# Tuning a minibinder against ribosomal RNA small subunit methyltransferase A

Target sequence: MSIDGLPPLREVIERHDLMPKKSLGQNFLFDLNLTSKIARQAGNLQDQPVIEVGPGPGGLTRALLAQGAYVTAIERDERCLDALAEIEAHYPGRLRIISGDALEQDFSALFPDGPKPRIVANLPYNVGTQLLLNWLLVEPWPPFYSSMTLMFQREVAERIVATPDSDHYGRLGVLAGWRTVSKISFDVPPQAFTPPPKVMSSVVHIIPRENPLPCNANALGQITQAAFGQRRKMLRQSLKPVGGAELLEKTGIDGTRRAETLSVEEFVALANAYRPIK

Starting binder sequence: GDDDEDDDRYDELREQFLEVGLRIVANIDDDRERRRIRRVLEVMAEFDLPENEDPLEVLEASFEEYAGEASRDAIRRFVELARQMQEIARR

Predicted structure:
Amino acid sequence: MSIDGLPPLREVIERHDLMPKKSLGQNFLFDLNLTSKIARQAGNLQDQPVIEVGPGPGGLTRALLAQGAYVTAIERDERCLDALAEIEAHYPGRLRIISGDALEQDFSALFPDGPKPRIVANLPYNVGTQLLLNWLLVEPWPPFYSSMTLMFQREVAERIVATPDSDHYGRLGVLAGWRTVSKISFDVPPQAFTPPPKVMSSVVHIIPRENPLPCNANALGQITQAAFGQRRKMLRQSLKPVGGAELLEKTGIDGTRRAETLSVEEFVALANAYRPIK
Amino acid sequence: GDDDEDDDRYDELREQFLEVGLRIVANIDDDRERRRIRRVLEVMAEFDLPENEDPLEVLEASFEEYAGEASRDAIRRFVELARQMQEIARR
Repeated sequence: MSIDGLPPLREVIERHDLMPKKSLGQNFLFDLNLTSKIARQAGNLQDQPVIEVGPGPGGLTRALLAQGAYVTAIERDERCLDALAEIEAHYPGRLRIISGDALEQDFSALFPDGPKPRIVANLPYNVGTQLLLNWLLVEPWPPFYSSMTLMFQREVAERIVATPDSDHYGRLGVLAGWRTVSKISFDVPPQAFTPPPKVMSSVVHIIPRENPLPCNANALGQITQAAFGQRRKMLRQSLKPVGGAELLEKTGIDGTRRAETLSVEEFVALANAYRPIK
Repeated sequence: GDDDEDDDRYDELREQFLEVGLRIVANIDDDRERRRIRRVLEVMAEFDLPENEDPLEVLEASFEEYAGEASRDAIRRFVELARQMQEIARR
């Protein structure tokens, strides 16, 4: 099915000989109804700036452009560039393609003036998690982006949105909950991808908080790393590398508790006791 | 208890996983790929491994493509460490 008059993605992949590469973690989205649903999750895109990471053959790219976005796409797989150039020609003035590694990209420089971009991505677990961490820990805050709509394996998505009452609550949930509000919008079955991954994926929608609890990001990272690194032990044991009992006394947090029971607010309190903000 | 012993064992495996992984990364000649794969490895070591094998298979394929045949034994050790960590995490 076509949403814009360009060829179906299967034809594009065949014409350009775009076999997914396992070393790049490529799972291409062929279903244009699904890519349109993902694009709609990012909100009203008419004349809005969007950063897309890892477009591959451009299925999600076309959905974003069909909804009127100005898209800057970062793609490291040079085999995809000719297919993306065909899309660019179909949407003159609406697509900018950067050939490069998203992990090395200065995202804040991509739209320095005007409205903040929305980030939309279908990335493999390995790269996607690191990019998310980079975007959650960016300075200054509020960040350069207005929202993120990201596809992850369901397990990772559950970690991002988790709260203390969840089995998936951990360091990622604390970091995301500190600076953002996030939710799983919907699940995506393996059959929507080529090749299909072994597990369900989820689309996560993430909005930065205007005024997150004040906290040094590196300190929060150190506190959560210590606490969740020994998550089955009491905090007075797990926090020894970062101050231990003294830190718990300063904050009034019961050291017999485990990391999984602490709220984001309690972790921020530990981080601020560890490294006071100015 | 058994949970305390599992956490200690997991931490030991995680340190070996990171150590072996970094040794493999050191054999990657392409500077951009070495930096990218190192960051992926560090995130995997720092945040609990996923329950499924897809992310490990991606990282293994990256090692095989970029680190060369001399790293083959280290890659086998790396994968075995990851699987032992995953087994503890499922308990």

The target is ribosomal RNA small subunit methyltransferase A from Pseudomonadota, and the binder is a helical protein of 91 residues. The site includes an uncharged helical patch formed by target Tyr125, Asn126, Thr129, Gln130 and Leu133, which meets binder helix 2 and the loop after it. That loop also reaches target Arg159, Arg171 and Leu172. Binder helix 3 lies along target Lys21 to Gly25 and Lys198, while the acidic helix 1 faces target Arg232 and Lys233.

Every structure and every shift in binding described here is computed, not measured. Each step starts from the parent sequence, meaning the best design so far.

## Step 1: Tyrosine 66 to lysine

Binder Tyr66, in helix 3, has no lasting contact with the target. Changing it to lysine leaves the predicted stability of the complex about the same.

The lysine finds no steady partner either, which probably explains the indifference, although binder Arg32 gains a salt bridge to target Glu104. The change is not kept.

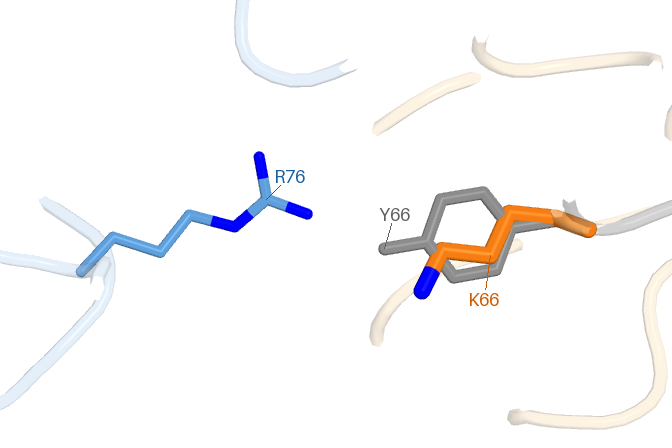
Tyrosine 66 to lysine, with the old side chain in gray, the new one in orange and target Arg76 in blue. Dashes in these pictures mark polar contacts in a single prediction; the text counts only contacts that most of the models share.

## Step 2: Glutamate 57 to tyrosine, tyrosine 66 to phenylalanine

In helix 3, binder Glu57 forms salt bridges with target Lys22 and Lys198, while Tyr66 has no steady partner. According to the model, this pair of changes likely diminishes binding.

Tyr57 rests against Lys22, and Phe66 only grazes target Ser23. Binder Asp8 and Asp48 also lose salt bridges. Removing a negative charge from between two lysines is a plausible cause, but neither change is tested alone. Both are dropped.

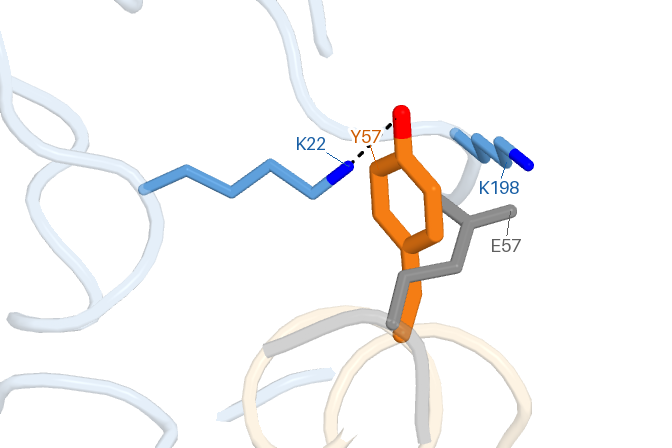
Glutamate 57 to tyrosine, with target Lys22 and Lys198.

## Step 3: Arginine 39 to glutamate, glutamate 46 to asparagine

The binder is altered twice in helix 2, where Arg39 brushes target Gln130 and Glu46 forms a salt bridge with target Arg171. Its modelled grip stays much as it was.

Glu39 lightly touches target Leu103 and Gln130, and Asn46 holds Arg171 through a backbone hydrogen bond. The salt bridge may be dispensable, or the changes may offset each other. The parent sequence stays.

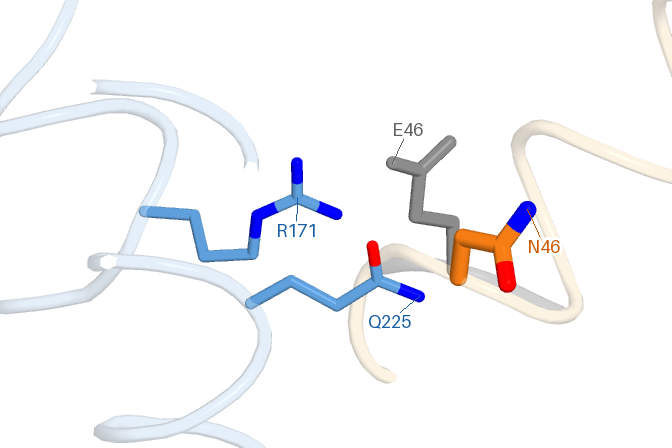
Glutamate 46 to asparagine, with target Arg171 and Gln225.

## Step 4: Glutamate 57 to aspartate

Binder Glu57, which bridges target Lys22 and Lys198, is shortened by one carbon. In summary, the prediction is a neutral change.

Asp57 keeps the bridge to Lys198 and gives up Lys22. An acid that reaches Lys198 therefore seems sufficient here. The parent sequence retains glutamate.

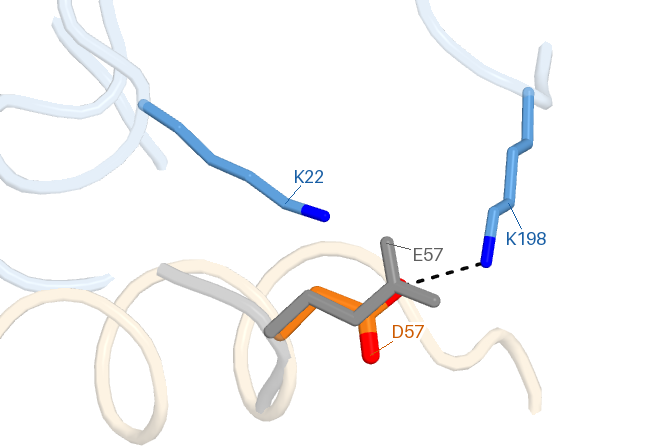
Glutamate 57 to aspartate, with target Lys22 and Lys198.

## Step 5: Arginine 32 to tyrosine

Binder Arg32, in helix 2, makes only glancing contact with target Glu104. Tyrosine here is predicted to destabilize the complex.

Tyr32 hydrogen-bonds to target Arg76 and lies against both Arg76 and Asp101. These added contacts do not explain the loss, a reminder that a busier interface need not be a better one. The change is dropped.

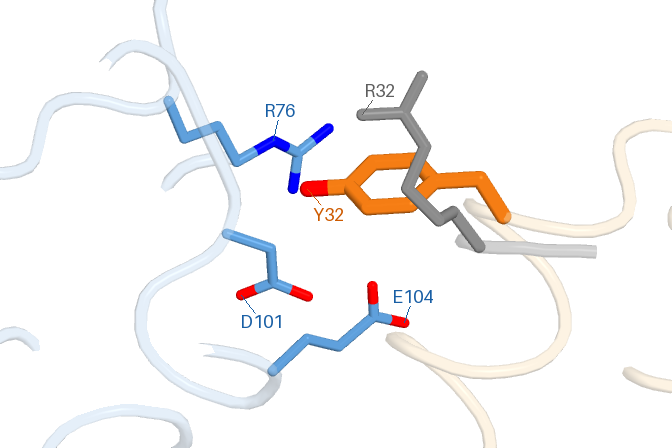
Arginine 32 to tyrosine, with target Arg76, Asp101 and Glu104.

## Step 6: Alanine 61 to asparagine

Binder Ala61, in helix 3, sits against target Lys22 and Ser23. From what the model says, asparagine likely diminishes binding.

Asn61 touches only Lys22, and binder Glu57 and Glu65 lose their bridges to target Lys22 and Lys21, respectively. The larger, polar side chain probably disturbs the close fit of the helix. Alanine stays.

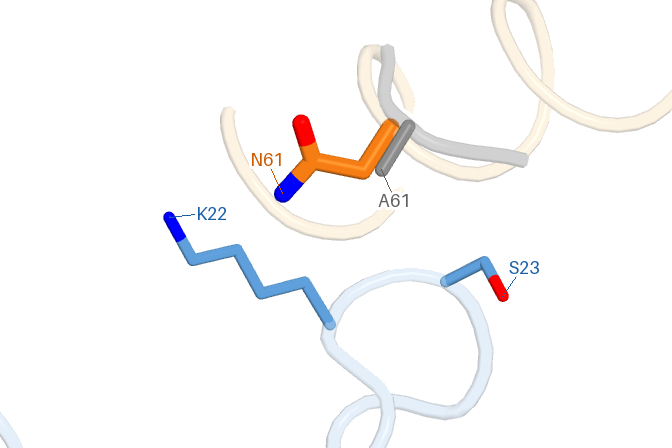
Alanine 61 to asparagine, with target Lys22 and Ser23.

## Step 7: Aspartate 48 to proline

The binder is altered at loop residue Asp48, which has a backbone hydrogen bond to target Arg159 and a salt bridge with target Arg231. Its predicted grip is thereby tightened.

Pro48 keeps the backbone bond and loses the bridge. Elsewhere, binder Asp11 hydrogen-bonds to target Gln230, binder Arg39 bonds to the backbone of target Leu103, and binder Met44 meets target Asn126. A close approach of like charges, binder Glu51 and target Glu155, also disappears. Proline restricts the backbone, so it may hold the loop in a shape that suits the site. This design becomes the parent sequence.

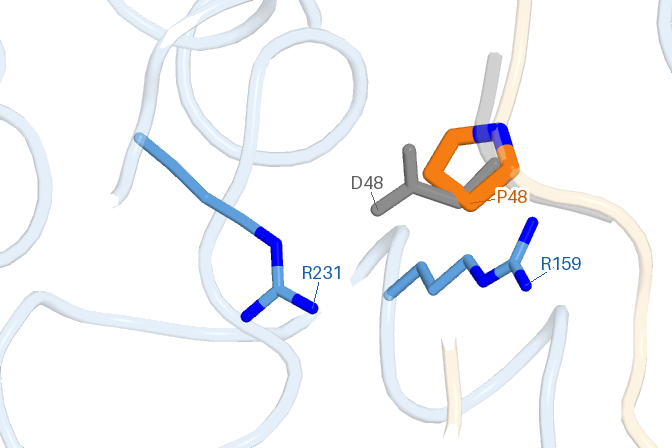
Aspartate 48 to proline, with target Arg159 and Arg231.

## Step 8: Aspartate 54 to glycine

In the new parent sequence, binder Asp54, early in helix 3, pairs with target Lys22. The computed result for glycine is a setback.

Gly54 merely skims target Gln153, and the contacts just gained by binder Asp11 and Met44 vanish. The lost charge pair and a more flexible backbone could both contribute. Aspartate stays.

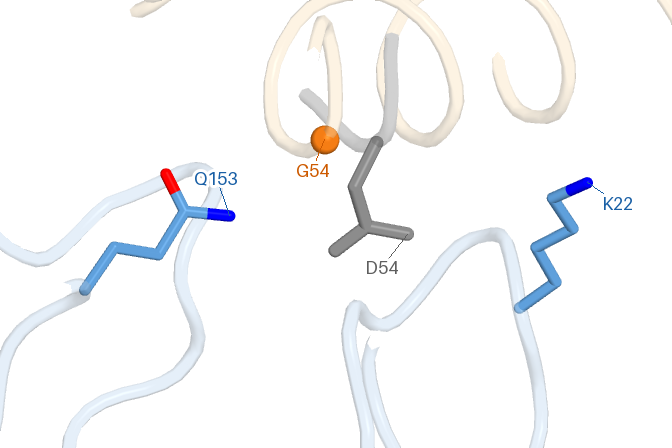
Aspartate 54 to glycine, with target Lys22 and Gln153.

## Step 9: Proline 55 to glutamate

Binder Pro55, in helix 3, lies against target Tyr125. Changing it to glutamate destabilizes the modelled complex.

Glu55 still touches Tyr125, but the same Asp11 and Met44 contacts are lost again. A rigid, nonpolar ring probably suits this aromatic neighbor better than a flexible acid does. The change is dropped.

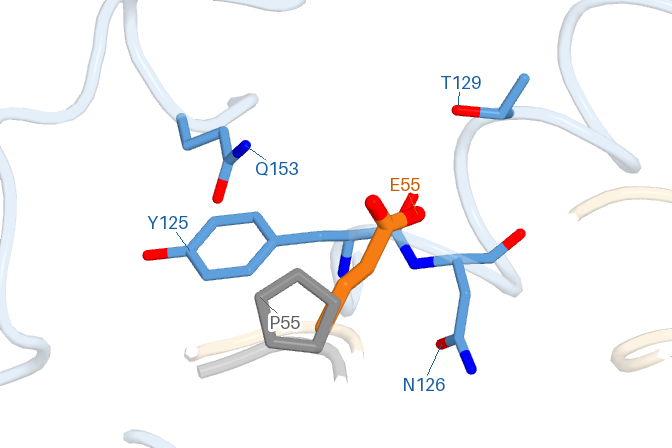
Proline 55 to glutamate, with target Tyr125, Asn126, Thr129 and Gln153.

## Step 10: Phenylalanine 47 to valine

Binder Phe47, in the loop, nestles among target Thr129, Leu133, Arg171 and Leu172. The model indicates that valine likely weakens binding.

Val47 makes only faint contacts, and binder Asp54 and Val58 let go of target Lys22. Valine is hydrophobic but seems too short to fill this space. It is not kept.

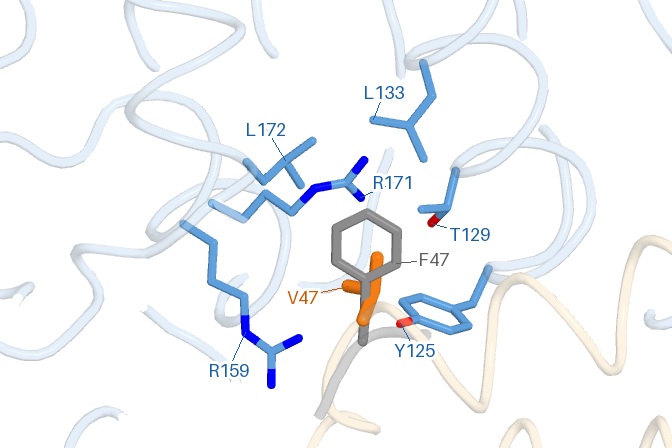
Phenylalanine 47 to valine, with target Tyr125, Thr129, Leu133, Arg159, Arg171 and Leu172.

## Step 11: Phenylalanine 47 to methionine

The binder is altered at the same position, with methionine replacing the ring beside target Leu133 and Leu172. Its computed grip is loosened.

Met47 scarcely reaches target Arg171 and Leu172, and the same Lys22 contacts go. Together with valine, this suggests that the site needs the broad, flat shape of the ring as well as its nonpolar character. Phenylalanine stays.

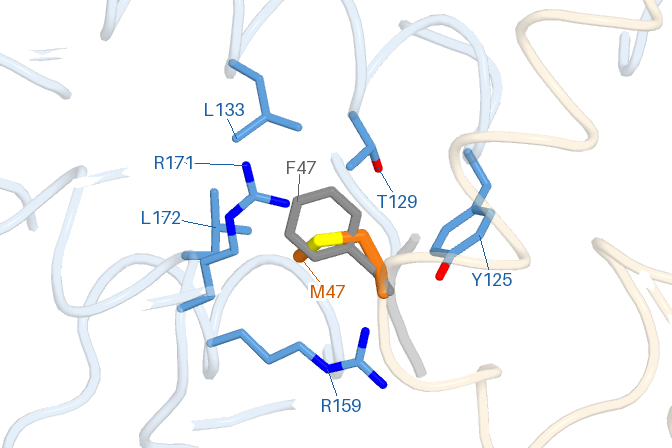
Phenylalanine 47 to methionine, with target Tyr125, Thr129, Leu133, Arg159, Arg171 and Leu172.

## Step 12: Aspartate 3 to leucine

Binder Asp3, in helix 1, leans on target Arg232. Leucine amounts to a neutral change in the prediction.

Leu3 makes the same contact, so charge appears to matter little at this position. The parent sequence is unchanged.

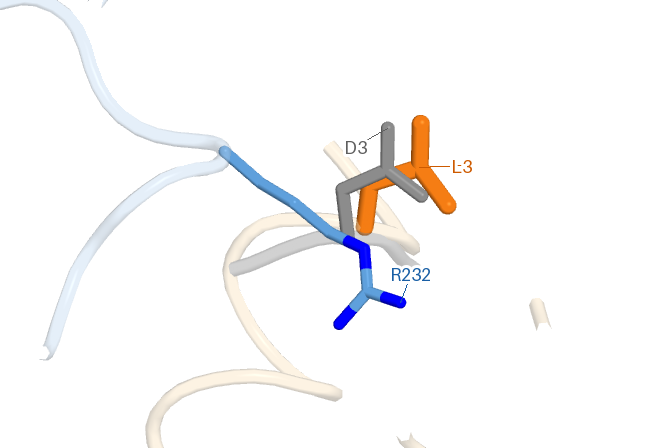
Aspartate 3 to leucine, with target Arg232.

## Step 13: Aspartate 3 to isoleucine, valine 58 to tyrosine

Binder Asp3 touches target Arg232, and binder Val58, in helix 3, fits against target Lys22 and Gly25. Together the changes are predicted to destabilize the complex severely.

Ile3 has no stable contact, while Tyr58 spreads across target Ser23, Leu24, Gly25, Pro124, Asn126 and Val127. Binder Asp11 loses its bond to target Gln230. Since position 3 tolerates leucine, crowding by the tyrosine is the likelier cause, though this step does not isolate it. Both changes are dropped.

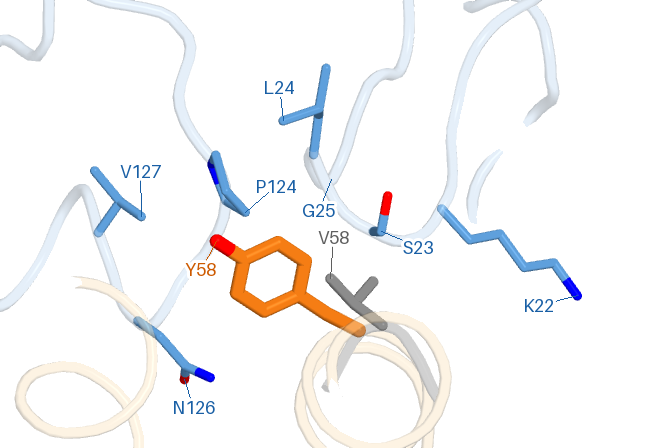
Valine 58 to tyrosine, with target Lys22 to Gly25, Pro124, Asn126 and Val127.

## Step 14: Aspartate 54 to arginine, glutamate 65 to phenylalanine

In helix 3, binder Asp54 pairs with target Lys22, while binder Glu65 pairs with target Lys21 and hydrogen-bonds to target Ser23. According to the model, replacing both likely diminishes binding greatly.

No reliable bound arrangement emerges, so new contacts cannot be described. Removing two acids and adding a positive charge plausibly clashes with this lysine-rich surface, but the share of each change is unknown. Neither is kept.

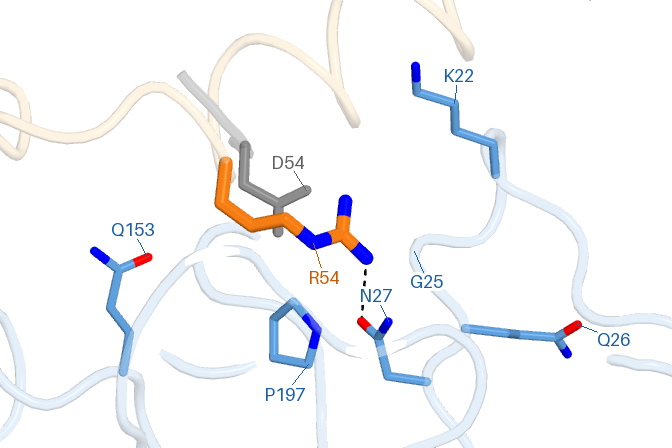
Aspartate 54 to arginine, with target Lys22, Gly25, Gln26, Asn27, Gln153 and Pro197.

## Step 15: Valine 40 to glutamine

The binder is altered at Val40, which lies in helix 2 against target Asn126. Its predicted grip remains about the same.

Gln40 keeps that contact and adds a hydrogen bond to Asn126. Binder Arg39 trades its bond to target Leu103 for a salt bridge with target Asp101. Gains and losses may cancel, and the change is not carried forward.

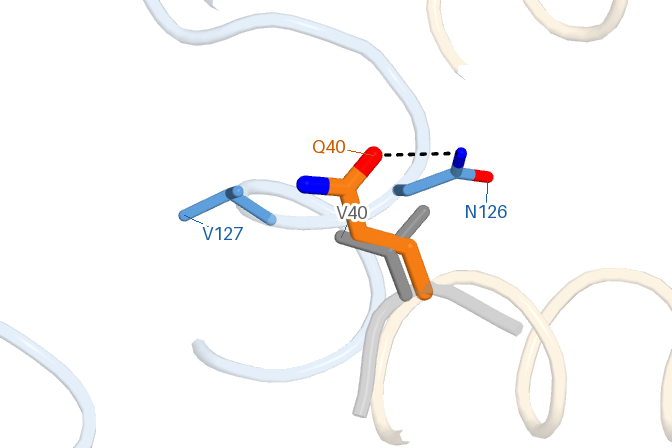
Valine 40 to glutamine, with target Asn126 and Val127.

## Step 16: Asparagine 52 to aspartate, glutamate 57 to isoleucine

Binder Asn52, in the loop, hydrogen-bonds to target Gln153 and touches target Val199, while binder Glu57 bridges target Lys22 and Lys198. In summary, the pair is a predicted setback.

Asp52 keeps only the Val199 contact, and Ile57 rests on Lys22 with no salt bridge, although binder Glu53 picks up Lys198. The result fits a preference for an acid at position 57, but the lost hydrogen bond could matter too. Both changes are dropped.

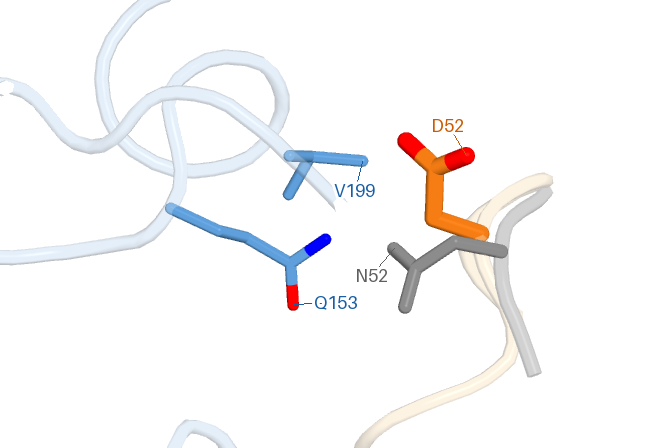
Asparagine 52 to aspartate, with target Gln153 and Val199.

## Step 17: Aspartate 11 to asparagine, valine 40 to serine

Binder Asp11, in helix 1, hydrogen-bonds to target Gln230, and binder Val40 touches target Asn126. The two changes together stabilize the modelled complex.

Asn11 bonds instead to the backbone of target Gly229, and Ser40 stays against Asn126. Binder Arg36 now bonds to the backbone of target Ser23 and touches target Leu24. Binder Arg39 switches to target Asp101, as it also does in the neutral step 15, so that switch is unlikely to explain the gain alone. The new amide can donate a hydrogen bond, and the smaller serine may let helix 2 settle closer, but their effects cannot be separated. Both changes are kept.

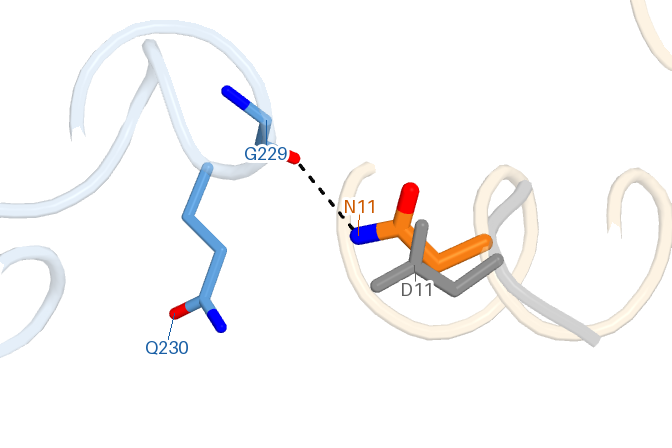
Aspartate 11 to asparagine, with target Gly229 and Gln230.

## What this target wants from a binder

The best design combines aspartate 11 to asparagine, valine 40 to serine and aspartate 48 to proline. It is predicted to bind far better than the starting binder, and its interface is modelled with confidence.

Final sequence: GDDDEDDDRYNELREQFLEVGLRIVANIDDDRERRRIRRSLEVMAEFPLPENEDPLEVLEASFEEYAGEASRDAIRRFVELARQMQEIARR

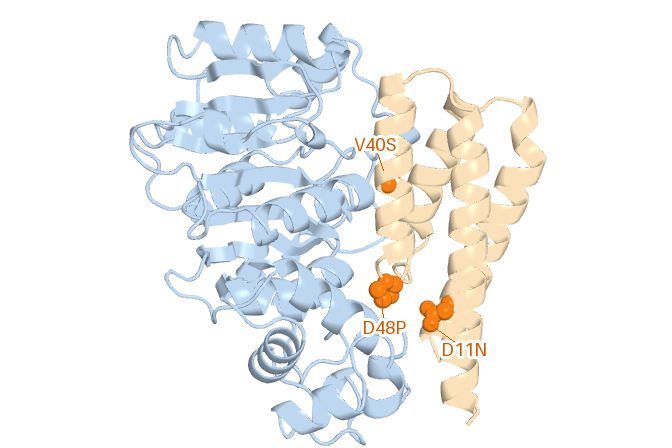
The whole final complex, with the target in pale blue, the binder in pale orange and the side chains that differ from the start as orange spheres.

In the binder's loop, the predictions favor phenylalanine at 47, against target Leu133 and Leu172, followed by proline at 48. Along helix 3 they favor proline at 55, against target Tyr125, and acids at 54, 57 and 65, facing the target's lysines. Compact side chains at 58 and 61 suit the close approach to target Lys22. The evidence for 57, 58 and 65 rests largely on paired changes, and asparagine at 11 and serine at 40 are likewise favored only as a pair.

Binder positions 3 and 66 each tolerate the single change tried. The predictions argue against replacing the ring at 47, removing acids that face the lysines, adding bulk where helix 3 lies close to the target, and placing tyrosine at 32, even though it adds contacts.